# A nanobody on the strands and loops of a DUF6894 domain

## The two chains and the binding site

The target is a DUF6894 domain-containing protein from *Devosia*; the stretch used here may be one domain of it. The binder is a nanobody, a single antibody domain that reads its target mainly through three loops, CDR1 to CDR3. Both chains are numbered sequentially from their first residue.

Target sequence: MPKFTFETQRSDEETEPDFVTGEFDTVEHARREANQAFHEMAMDVRPSAELSTVRVTVKDDQGRIVARRVARFEAEDINP

Starting nanobody: QVQLQESGGGLVQAGGSLRLSCAASGSTDNLNIMGWYRQAPGKLRELVAATNRRGSTVYADSVKGRFTISRDNAKNTVYLQMNSLKAEDTAVYYCNADRYQVLDIESYWGQGTQVTVSS

The poses and the binding verdicts below all come from computation; nothing here is measured, and whether any design binds in reality is unknown.

In the starting model, CDR1 and CDR2 cover the target's Pro17 and Phe19. The binder's Ala50, Ser56 and Val58 all pack on Phe19, while its Arg53 and Arg54 lie against the target's Glu16. CDR3 runs along a basic stretch of the target that includes Arg55, Lys59, Arg68 and Arg72. The nanobody framework closes the far side, where Tyr37, Leu44 and Arg45 meet the target's Gln62, and the binder's Asp61 forms a salt bridge with the target's Lys3. Each mutant below is compared with the working design, the best one so far.

## CDR1, CDR2 and the arm of CDR3

The first mutant is N32K + Y100S. In CDR1, Asn32 packs on the target's Pro17. In CDR3, Tyr100 hydrogen-bonds to the target's Glu7 and packs on Gln9, Pro17 and Arg55. With N32K + Y100S applied, binding to the target is presumably much reduced, and the starting nanobody remains the working design. Lys32 still packs on Pro17 and adds a hydrogen bond to the backbone of the target's Glu13, but Ser100 only grazes Gln9 and Arg55. The small serine probably cannot replace the contacts of the large tyrosine, although the pair does not isolate this.

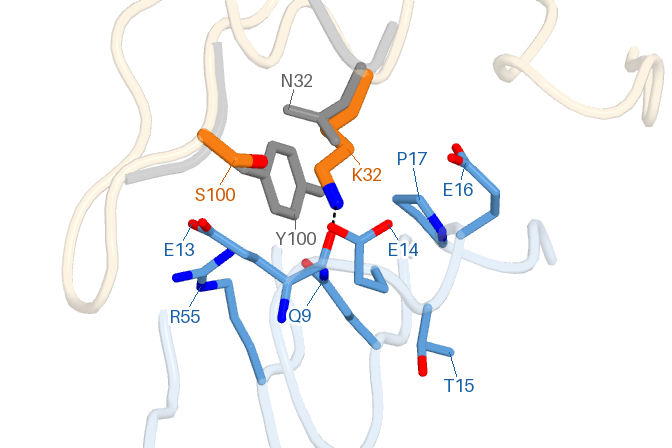
Close-up of N32K + Y100S near the target's Glu13, Pro17 and Arg55, with the old side chains in gray, the new ones in orange and the target's residues in blue. Here and below, any dashes link polar atoms that lie close in one sampled model; a bond that most other predictions lack is treated as absent in the text.

The next mutant, A50M + L103W, pairs CDR2 with CDR3. Ala50 packs on the target's Phe19, and Leu103 makes a hydrogen bond to the target's Arg68 through its own backbone. Put simply, A50M + L103W is predicted to make this binder stick to the target less tightly, so it is set aside. Met50 touches Thr5, Glu7 and Phe19, and Trp103 packs on Arg72 while the backbone hydrogen bond disappears. The fuller set of side-chain contacts does not explain the loss; crowding by the longer methionine is one possibility.

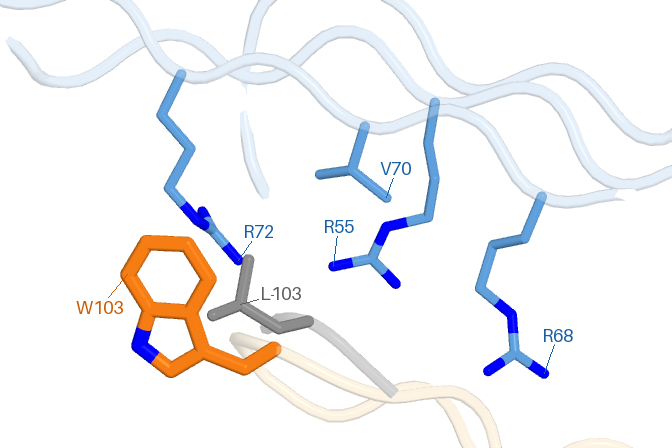
Close-up of L103W beside the target's Arg55, Arg68, Val70 and Arg72.

L103W returns in T51N + R53D + L103W, built on the starting nanobody. Thr51 only brushes the target's Phe19, whereas Arg53 packs on Glu16 and forms a salt bridge with it. Variant T51N + R53D + L103W is annotated, by prediction, as affinity-enhancing, and it becomes the working design. Asn51 still only brushes Phe19, Trp103 lies lightly against Arg68 and Arg72, and Asp53 ends up near the target's Glu7, a like charge that should not help by itself. The clearer gain is next door: the binder's Asn52 now hydrogen-bonds to the target's Glu7 and Asp18. These new polar contacts plausibly outweigh the lost salt bridge, but the three mutations cannot be separated.

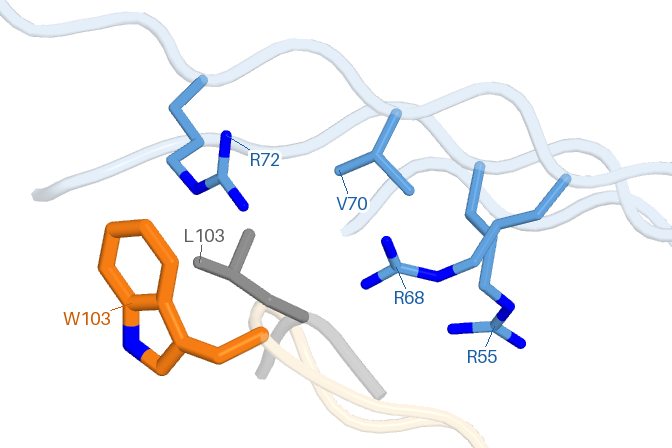
Close-up of L103W, from the mutant that also carries T51N and R53D, beside the target's Arg68, Val70 and Arg72.

## The base of CDR3 around Lys59

The mutant D98E + W103L changes both ends of CDR3. Asp98 forms a salt bridge with the target's Lys59, and Trp103 rests lightly on Arg68 and Arg72. With D98E + W103L applied, binding to the target is presumably far weaker, and the working design stands. The model does not settle on a trustworthy arrangement, so there are no new contacts to interpret. Glutamate keeps the negative charge but is longer than aspartate, and that extra length may not suit the place opposite Lys59.

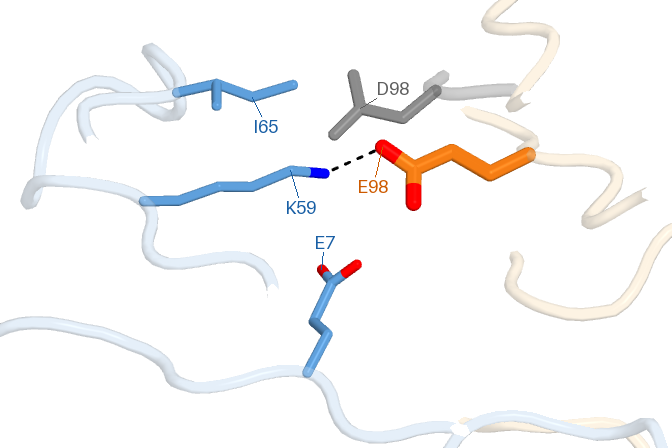
Close-up of D98E near the target's Glu7, Lys59 and Ile65.

In N96S + D98G + W103L, a third CDR3 residue changes as well: Asn96, which hydrogen-bonds to the target's Lys59 alongside the salt bridge from Asp98. Put simply, N96S + D98G + W103L is expected to make this binder stick to the target much less tightly, and it is not carried forward. Again the predicted pose is too uncertain to read contacts from. Glycine has no side chain with which to hold Lys59, which is a likely part of the cost.

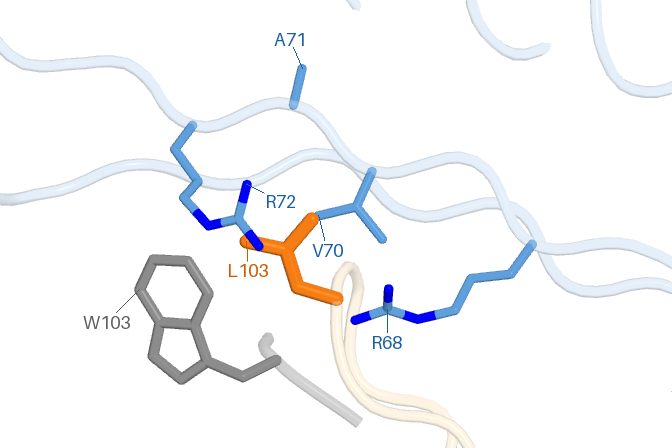
Close-up of W103L, with the variant laid onto the earlier design's pose, near the target's Arg68, Val70 and Arg72.

## CDR1 and CDR2 over Glu7 and Phe19

N32G + I33L + N52S moves to the other side of the interface. In the working design, Asn32 brushes the target's Gln9 and Arg55, Ile33 packs on Glu7 and Phe19, and Asn52 packs on the same two residues while hydrogen-bonding to Glu7 and Asp18. Variant N32G + I33L + N52S is annotated, again by prediction, as affinity-lowering, and the working design is kept. Gly32 makes no lasting contact, and Leu33 packs just where isoleucine did. Ser52 keeps Asp18 and Phe19 but lets go of Glu7, and the binder's Arg54 loses its salt bridge with Glu7 too. The shorter serine probably falls short of that glutamate.

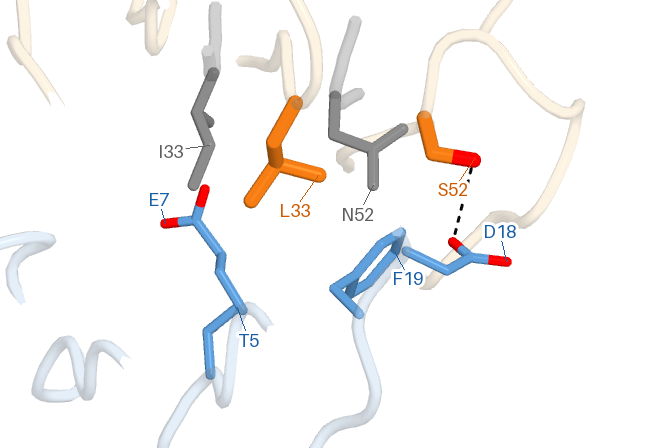
Close-up of I33L and N52S around the target's Thr5, Glu7, Asp18 and Phe19.

A50W + T57M + N96A combines two CDR2 mutations with one at the base of CDR3. Ala50 packs on the target's Phe19, Thr57 only skims it, and Asn96 hydrogen-bonds to Lys59. With A50W + T57M + N96A applied, binding to the target is presumably reduced by a wide margin, so the working design is unchanged. No dependable pose emerges, and the cause stays open. Tryptophan is far bulkier than alanine, however, and may simply not fit at position 50.

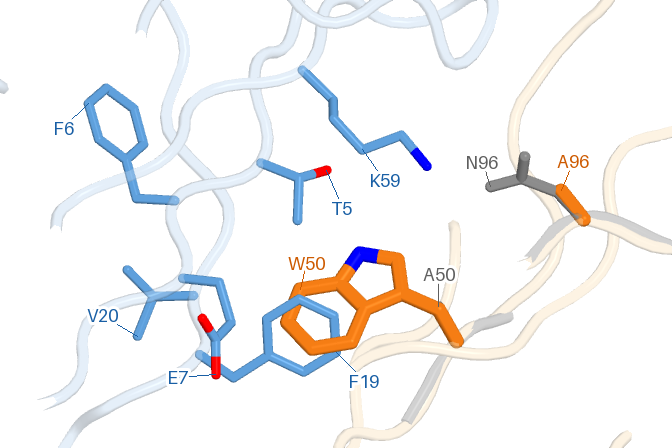
Close-up of A50W and N96A, with the variant laid onto the earlier design's pose, near the target's Glu7, Phe19 and Lys59.

## Arg54 and the outer part of CDR3

R54Q + D104E + I105Y touches the most connected side chain of CDR2. Arg54 forms salt bridges with the target's Glu7 and Asp18, hydrogen-bonds to the backbone of Thr8 and packs on Gln9, despite lying close to the like-charged Arg55. In CDR3, Asp104 barely meets the target's Arg68, and Ile105 packs on Ile65 and Arg68. Put simply, R54Q + D104E + I105Y is modelled to make this binder stick to the target far less tightly, and it is dropped. Gln54 finds no steady partner, Glu104 only skims Arg55, and Tyr105 packs on Thr57 and Ile65. Neutral glutamine cannot form the salt bridges of arginine, which probably accounts for some of the loss.

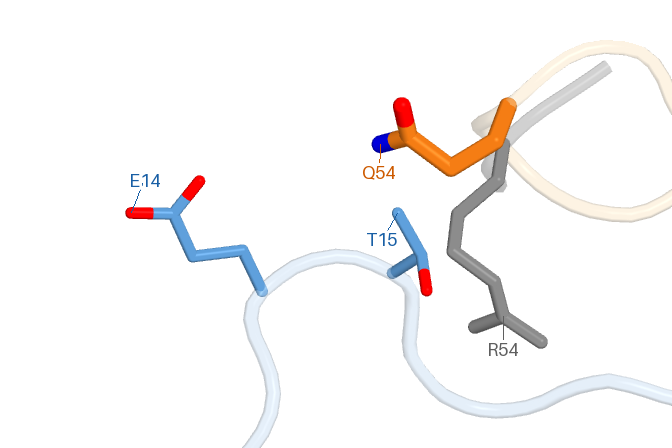
Close-up of R54Q, with the old binder laid onto the new pose, near the target's Glu14 and Thr15.

R54T + Y100L + V102I tests the same arginine with two CDR3 neighbours. Tyr100 now packs on the target's Arg55 and Thr57, while Val102 packs on Arg72 and hydrogen-bonds to Arg68 through its backbone. Variant R54T + Y100L + V102I is computationally annotated as affinity-lowering, and the working design remains in place. Leu100 keeps both of tyrosine's packing partners, and Ile102 even widens its packing to Thr53 and Val70. Thr54, however, reaches only Pro17, and the binder's Asn52 loses its hydrogen bonds to Glu7 and Asp18. The missing positive charge at position 54 is the likeliest weakness.

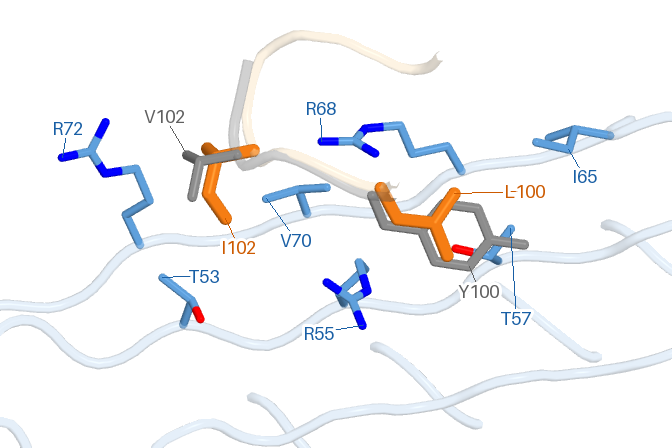
Close-up of Y100L and V102I along the target's Arg55, Thr57, Arg68, Val70 and Arg72.

## Val58 and its neighbours

V58S + W103V trims one side chain in CDR2 and one in CDR3. Val58 packs on the target's Phe19, Val20 and Thr21, and Trp103 rests lightly on Arg68 and Arg72. With V58S + W103V applied, binding to the target is presumably greatly reduced, and the mutant is discarded. Ser58 keeps only Phe19, while Val103 makes slight contact with Arg55, Arg68, Val70 and Arg72. The binder's Asn52 also loses its contacts with Glu7. Small, polar serine is probably a poor substitute for valine on this greasy surface.

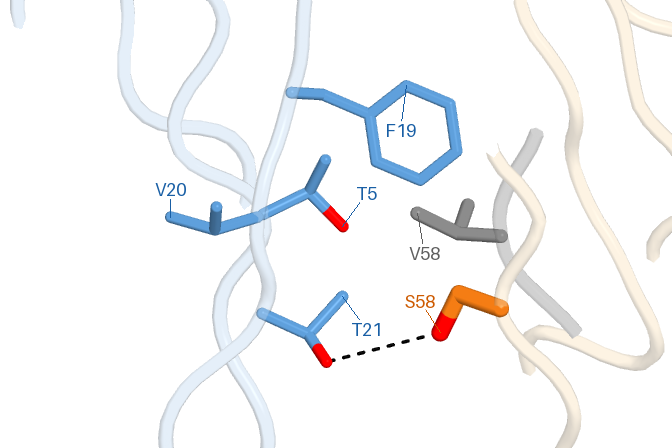
Close-up of V58S beside the target's Phe19, Val20 and Thr21.

V58S recurs in V58S + N96K + Q101L. Here Asn96 hydrogen-bonds to the target's Lys59, and Gln101 hydrogen-bonds to Arg68 through its backbone. Put simply, V58S + N96K + Q101L is predicted to make this binder hold the target much less tightly, and the working design continues. The modelled complex is too ill-defined for its contacts to explain the drop. Lysine at position 96 would bring a positive charge towards the target's own Lys59, so repulsion is a reasonable suspicion.

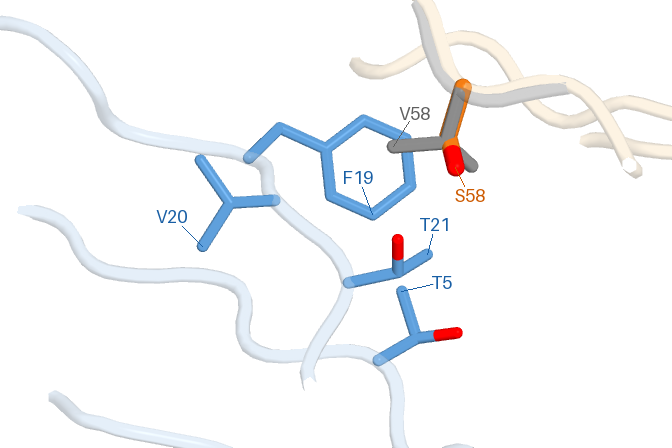
Close-up of V58S, with the variant laid onto the earlier design's pose, near the target's Thr5, Phe19, Val20 and Thr21.

## Ile33, Arg54 and the loops beside them

I33Y + T57M puts larger side chains into CDR1 and CDR2. Ile33 packs on the target's Glu7 and Phe19, and Thr57 skims Phe19. Variant I33Y + T57M is annotated as affinity-lowering in the prediction, and it goes no further. Tyr33 keeps Phe19 but exchanges Glu7 for Lys59, while Met57 touches no more than threonine did. Elsewhere the binder's Tyr100 gains a hydrogen bond to Glu7 as Asn52 stops packing there. With gains and losses so mixed, the contacts do not settle the reason.

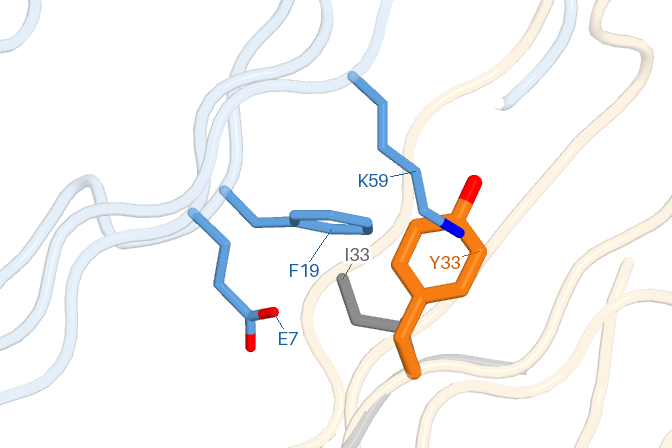
Close-up of I33Y near the target's Glu7, Phe19 and Lys59.

R54K + V102A keeps the positive charge in CDR2 and shortens a CDR3 side chain. Arg54 still has its salt bridges to the target's Glu7 and Asp18, and Val102 its packing on Arg72. With R54K + V102A applied, binding to the target is presumably reduced, and the working design holds its place. Lys54 only skims Arg10, Glu13 and Asp18. Ala102 loses Arg72, and its backbone hydrogen bond shifts from Arg68 to Arg55. A positive charge alone apparently does not reproduce what arginine does here.

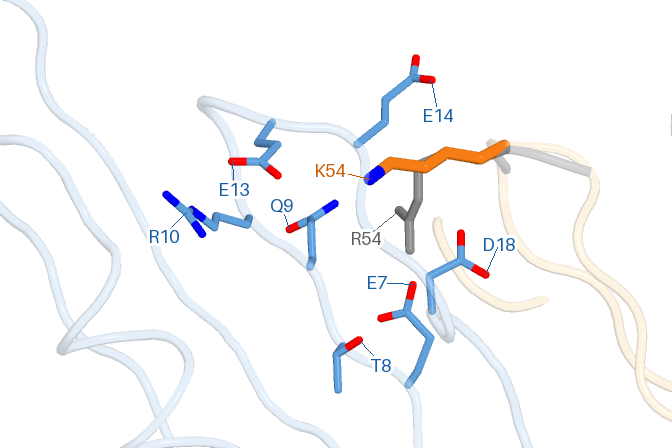
Close-up of R54K near the target's Glu7, Thr8, Gln9, Glu13 and Asp18.

## The tip of CDR3

N51Q + Y100Q lengthens a CDR2 side chain and replaces the CDR3 tyrosine. Asn51 barely meets the target's Phe19, and Tyr100 packs on Arg55 and Thr57. Put simply, N51Q + Y100Q is predicted to make this binder stick to the target more tightly, and it becomes the new working design. Gln51 still barely meets Phe19. Gln100 packs on Arg55 and Arg68 and hydrogen-bonds to Thr57 and Arg68, while the binder's Asn32 gains a hydrogen bond to Glu7 and Trp103 now packs on Val70. A polar side chain long enough to reach these partners probably suits this spot, though Gln51 may contribute.

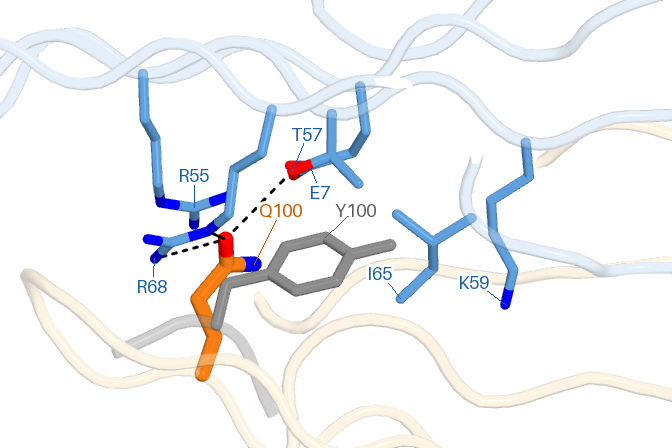
Close-up of Y100Q near the target's Arg55, Thr57 and Arg68.

Q51Y + T57S + V102D starts from this updated design. Gln51 and Thr57 both only skim the target's Phe19, and Val102 hydrogen-bonds to Arg68 through its backbone. Variant Q51Y + T57S + V102D is annotated as affinity-lowering, as far as prediction goes, and is not kept. Tyr51 and Ser57 still only skim Phe19. Asp102 loses the backbone hydrogen bond and merely grazes Arg68 and Arg72, while the binder's Asn52 gives up Glu7. An acidic residue near two arginines looks attractive on charge alone, but the lost contacts probably matter more.

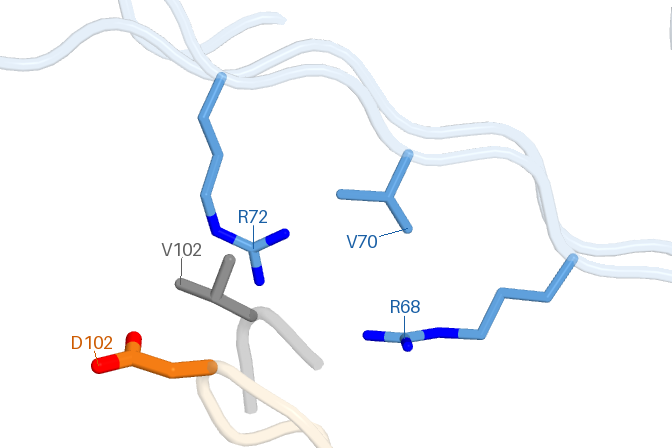
Close-up of V102D beside the target's Arg68, Val70 and Arg72.

## CDR1 facing Glu7, and Lys59 once more

N32A + I33E + I105V alters two CDR1 residues and one in CDR3. Asn32 hydrogen-bonds to the target's Glu7, Ile33 packs on Glu7 and Phe19, and Ile105 packs on Ile65 and Arg68. With N32A + I33E + I105V applied, binding to the target is presumably reduced, and the working design stays. Glu33 gains a salt bridge with Lys59 and keeps Phe19 but leaves Glu7, and Val105 packs as isoleucine did. Ala32 barely touches Arg55; its side chain cannot hydrogen-bond, which may be part of the cost.

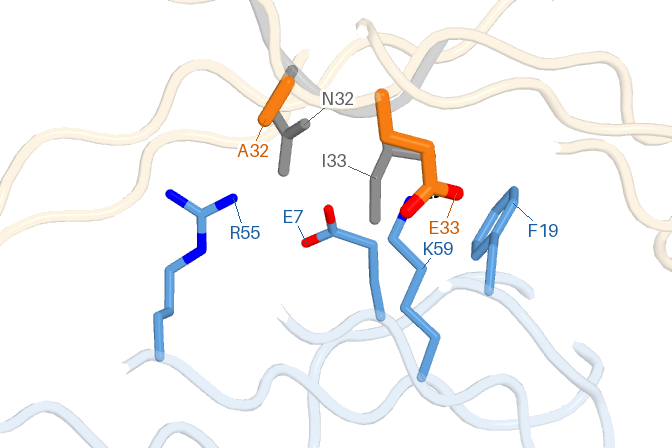
Close-up of N32A and I33E near the target's Glu7, Phe19, Arg55 and Lys59.

N96R + D98S + Q101K returns to the base of CDR3, where Asn96 and Asp98 both hold the target's Lys59 and Gln101 makes its backbone hydrogen bond to Arg68. Put simply, N96R + D98S + Q101K is expected to make this binder stick to the target much less tightly, and the working design is retained. The pose is once more too uncertain to show what replaces the old contacts. Adding positive charge while removing the negative charge of Asp98 is likely to be unfavourable beside Lys59.

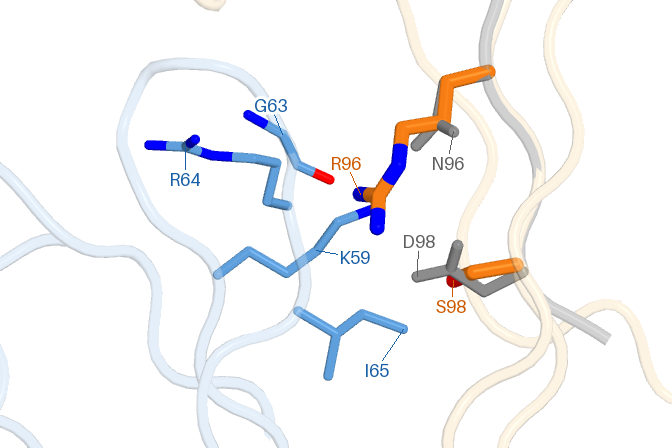
Close-up of N96R and D98S, with the variant laid onto the earlier design's pose, near the target's Lys59, Gly63 and Ile65.

## The complete interface

The overall best design is therefore the one that gains N51Q + Y100Q. Relative to the starting nanobody it carries T51Q, R53D, Y100Q and L103W, and it is predicted to bind better, with a confidently modelled interface.

Final nanobody: QVQLQESGGGLVQAGGSLRLSCAASGSTDNLNIMGWYRQAPGKLRELVAAQNDRGSTVYADSVKGRFTISRDNAKNTVYLQMNSLKAEDTAVYYCNADRQQVWDIESYWGQGTQVTVSS

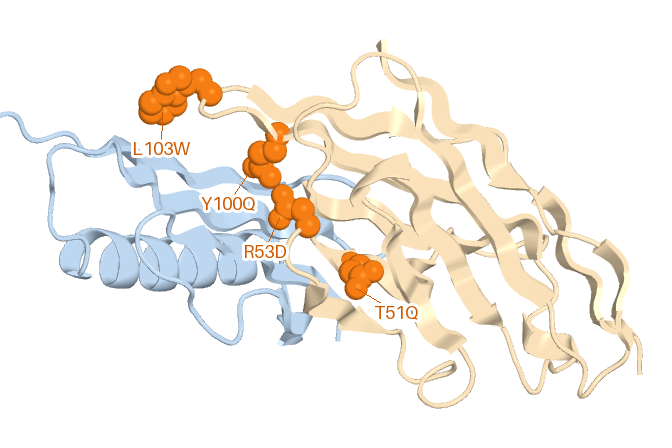
The whole final complex, with the target in pale blue, the binder in pale orange and the side chains that differ from the start shown as orange spheres.

## What this target wants from a binder

The predictions favor a binder that matches three features of the target. The first is Phe19 with its acidic neighbours, Glu7 and Asp18. Here a small alanine at position 50, isoleucine at 33 and valine at 58 cover the greasy surface, while Asn52 and Arg54 serve the acids. Glutamine, threonine and lysine at position 54 all accompany weaker predicted binding, so arginine's combination of charge and reach seems valuable.

The second is Lys59, held by Asn96 and Asp98. Every mutant altering either residue is predicted to fare far worse, including one that keeps the negative charge at 98. None changes a single residue alone, so the share of each is uncertain, but leaving the pair intact is the safer choice.

The third is the basic edge formed by Arg55, Arg68 and Arg72, together with Val70. Glutamine at position 100 is favored over the tyrosine it replaces, while serine and leucine there appear only in weaker mutants. Tryptophan at 103 is part of the best design, although it also occurs in a weaker mutant beside A50M. At position 102, valine is the safest choice seen.

What to avoid, on these predictions, is bulk at position 50, serine at 58, and added positive charge beside Lys59. Positions 51 and 53 are less clear: their side chains show few favorable contacts in the best design, and their changes always come with others. The framework contacts with Gln62, Gly63 and Lys3 are never mutated, so their importance remains untested.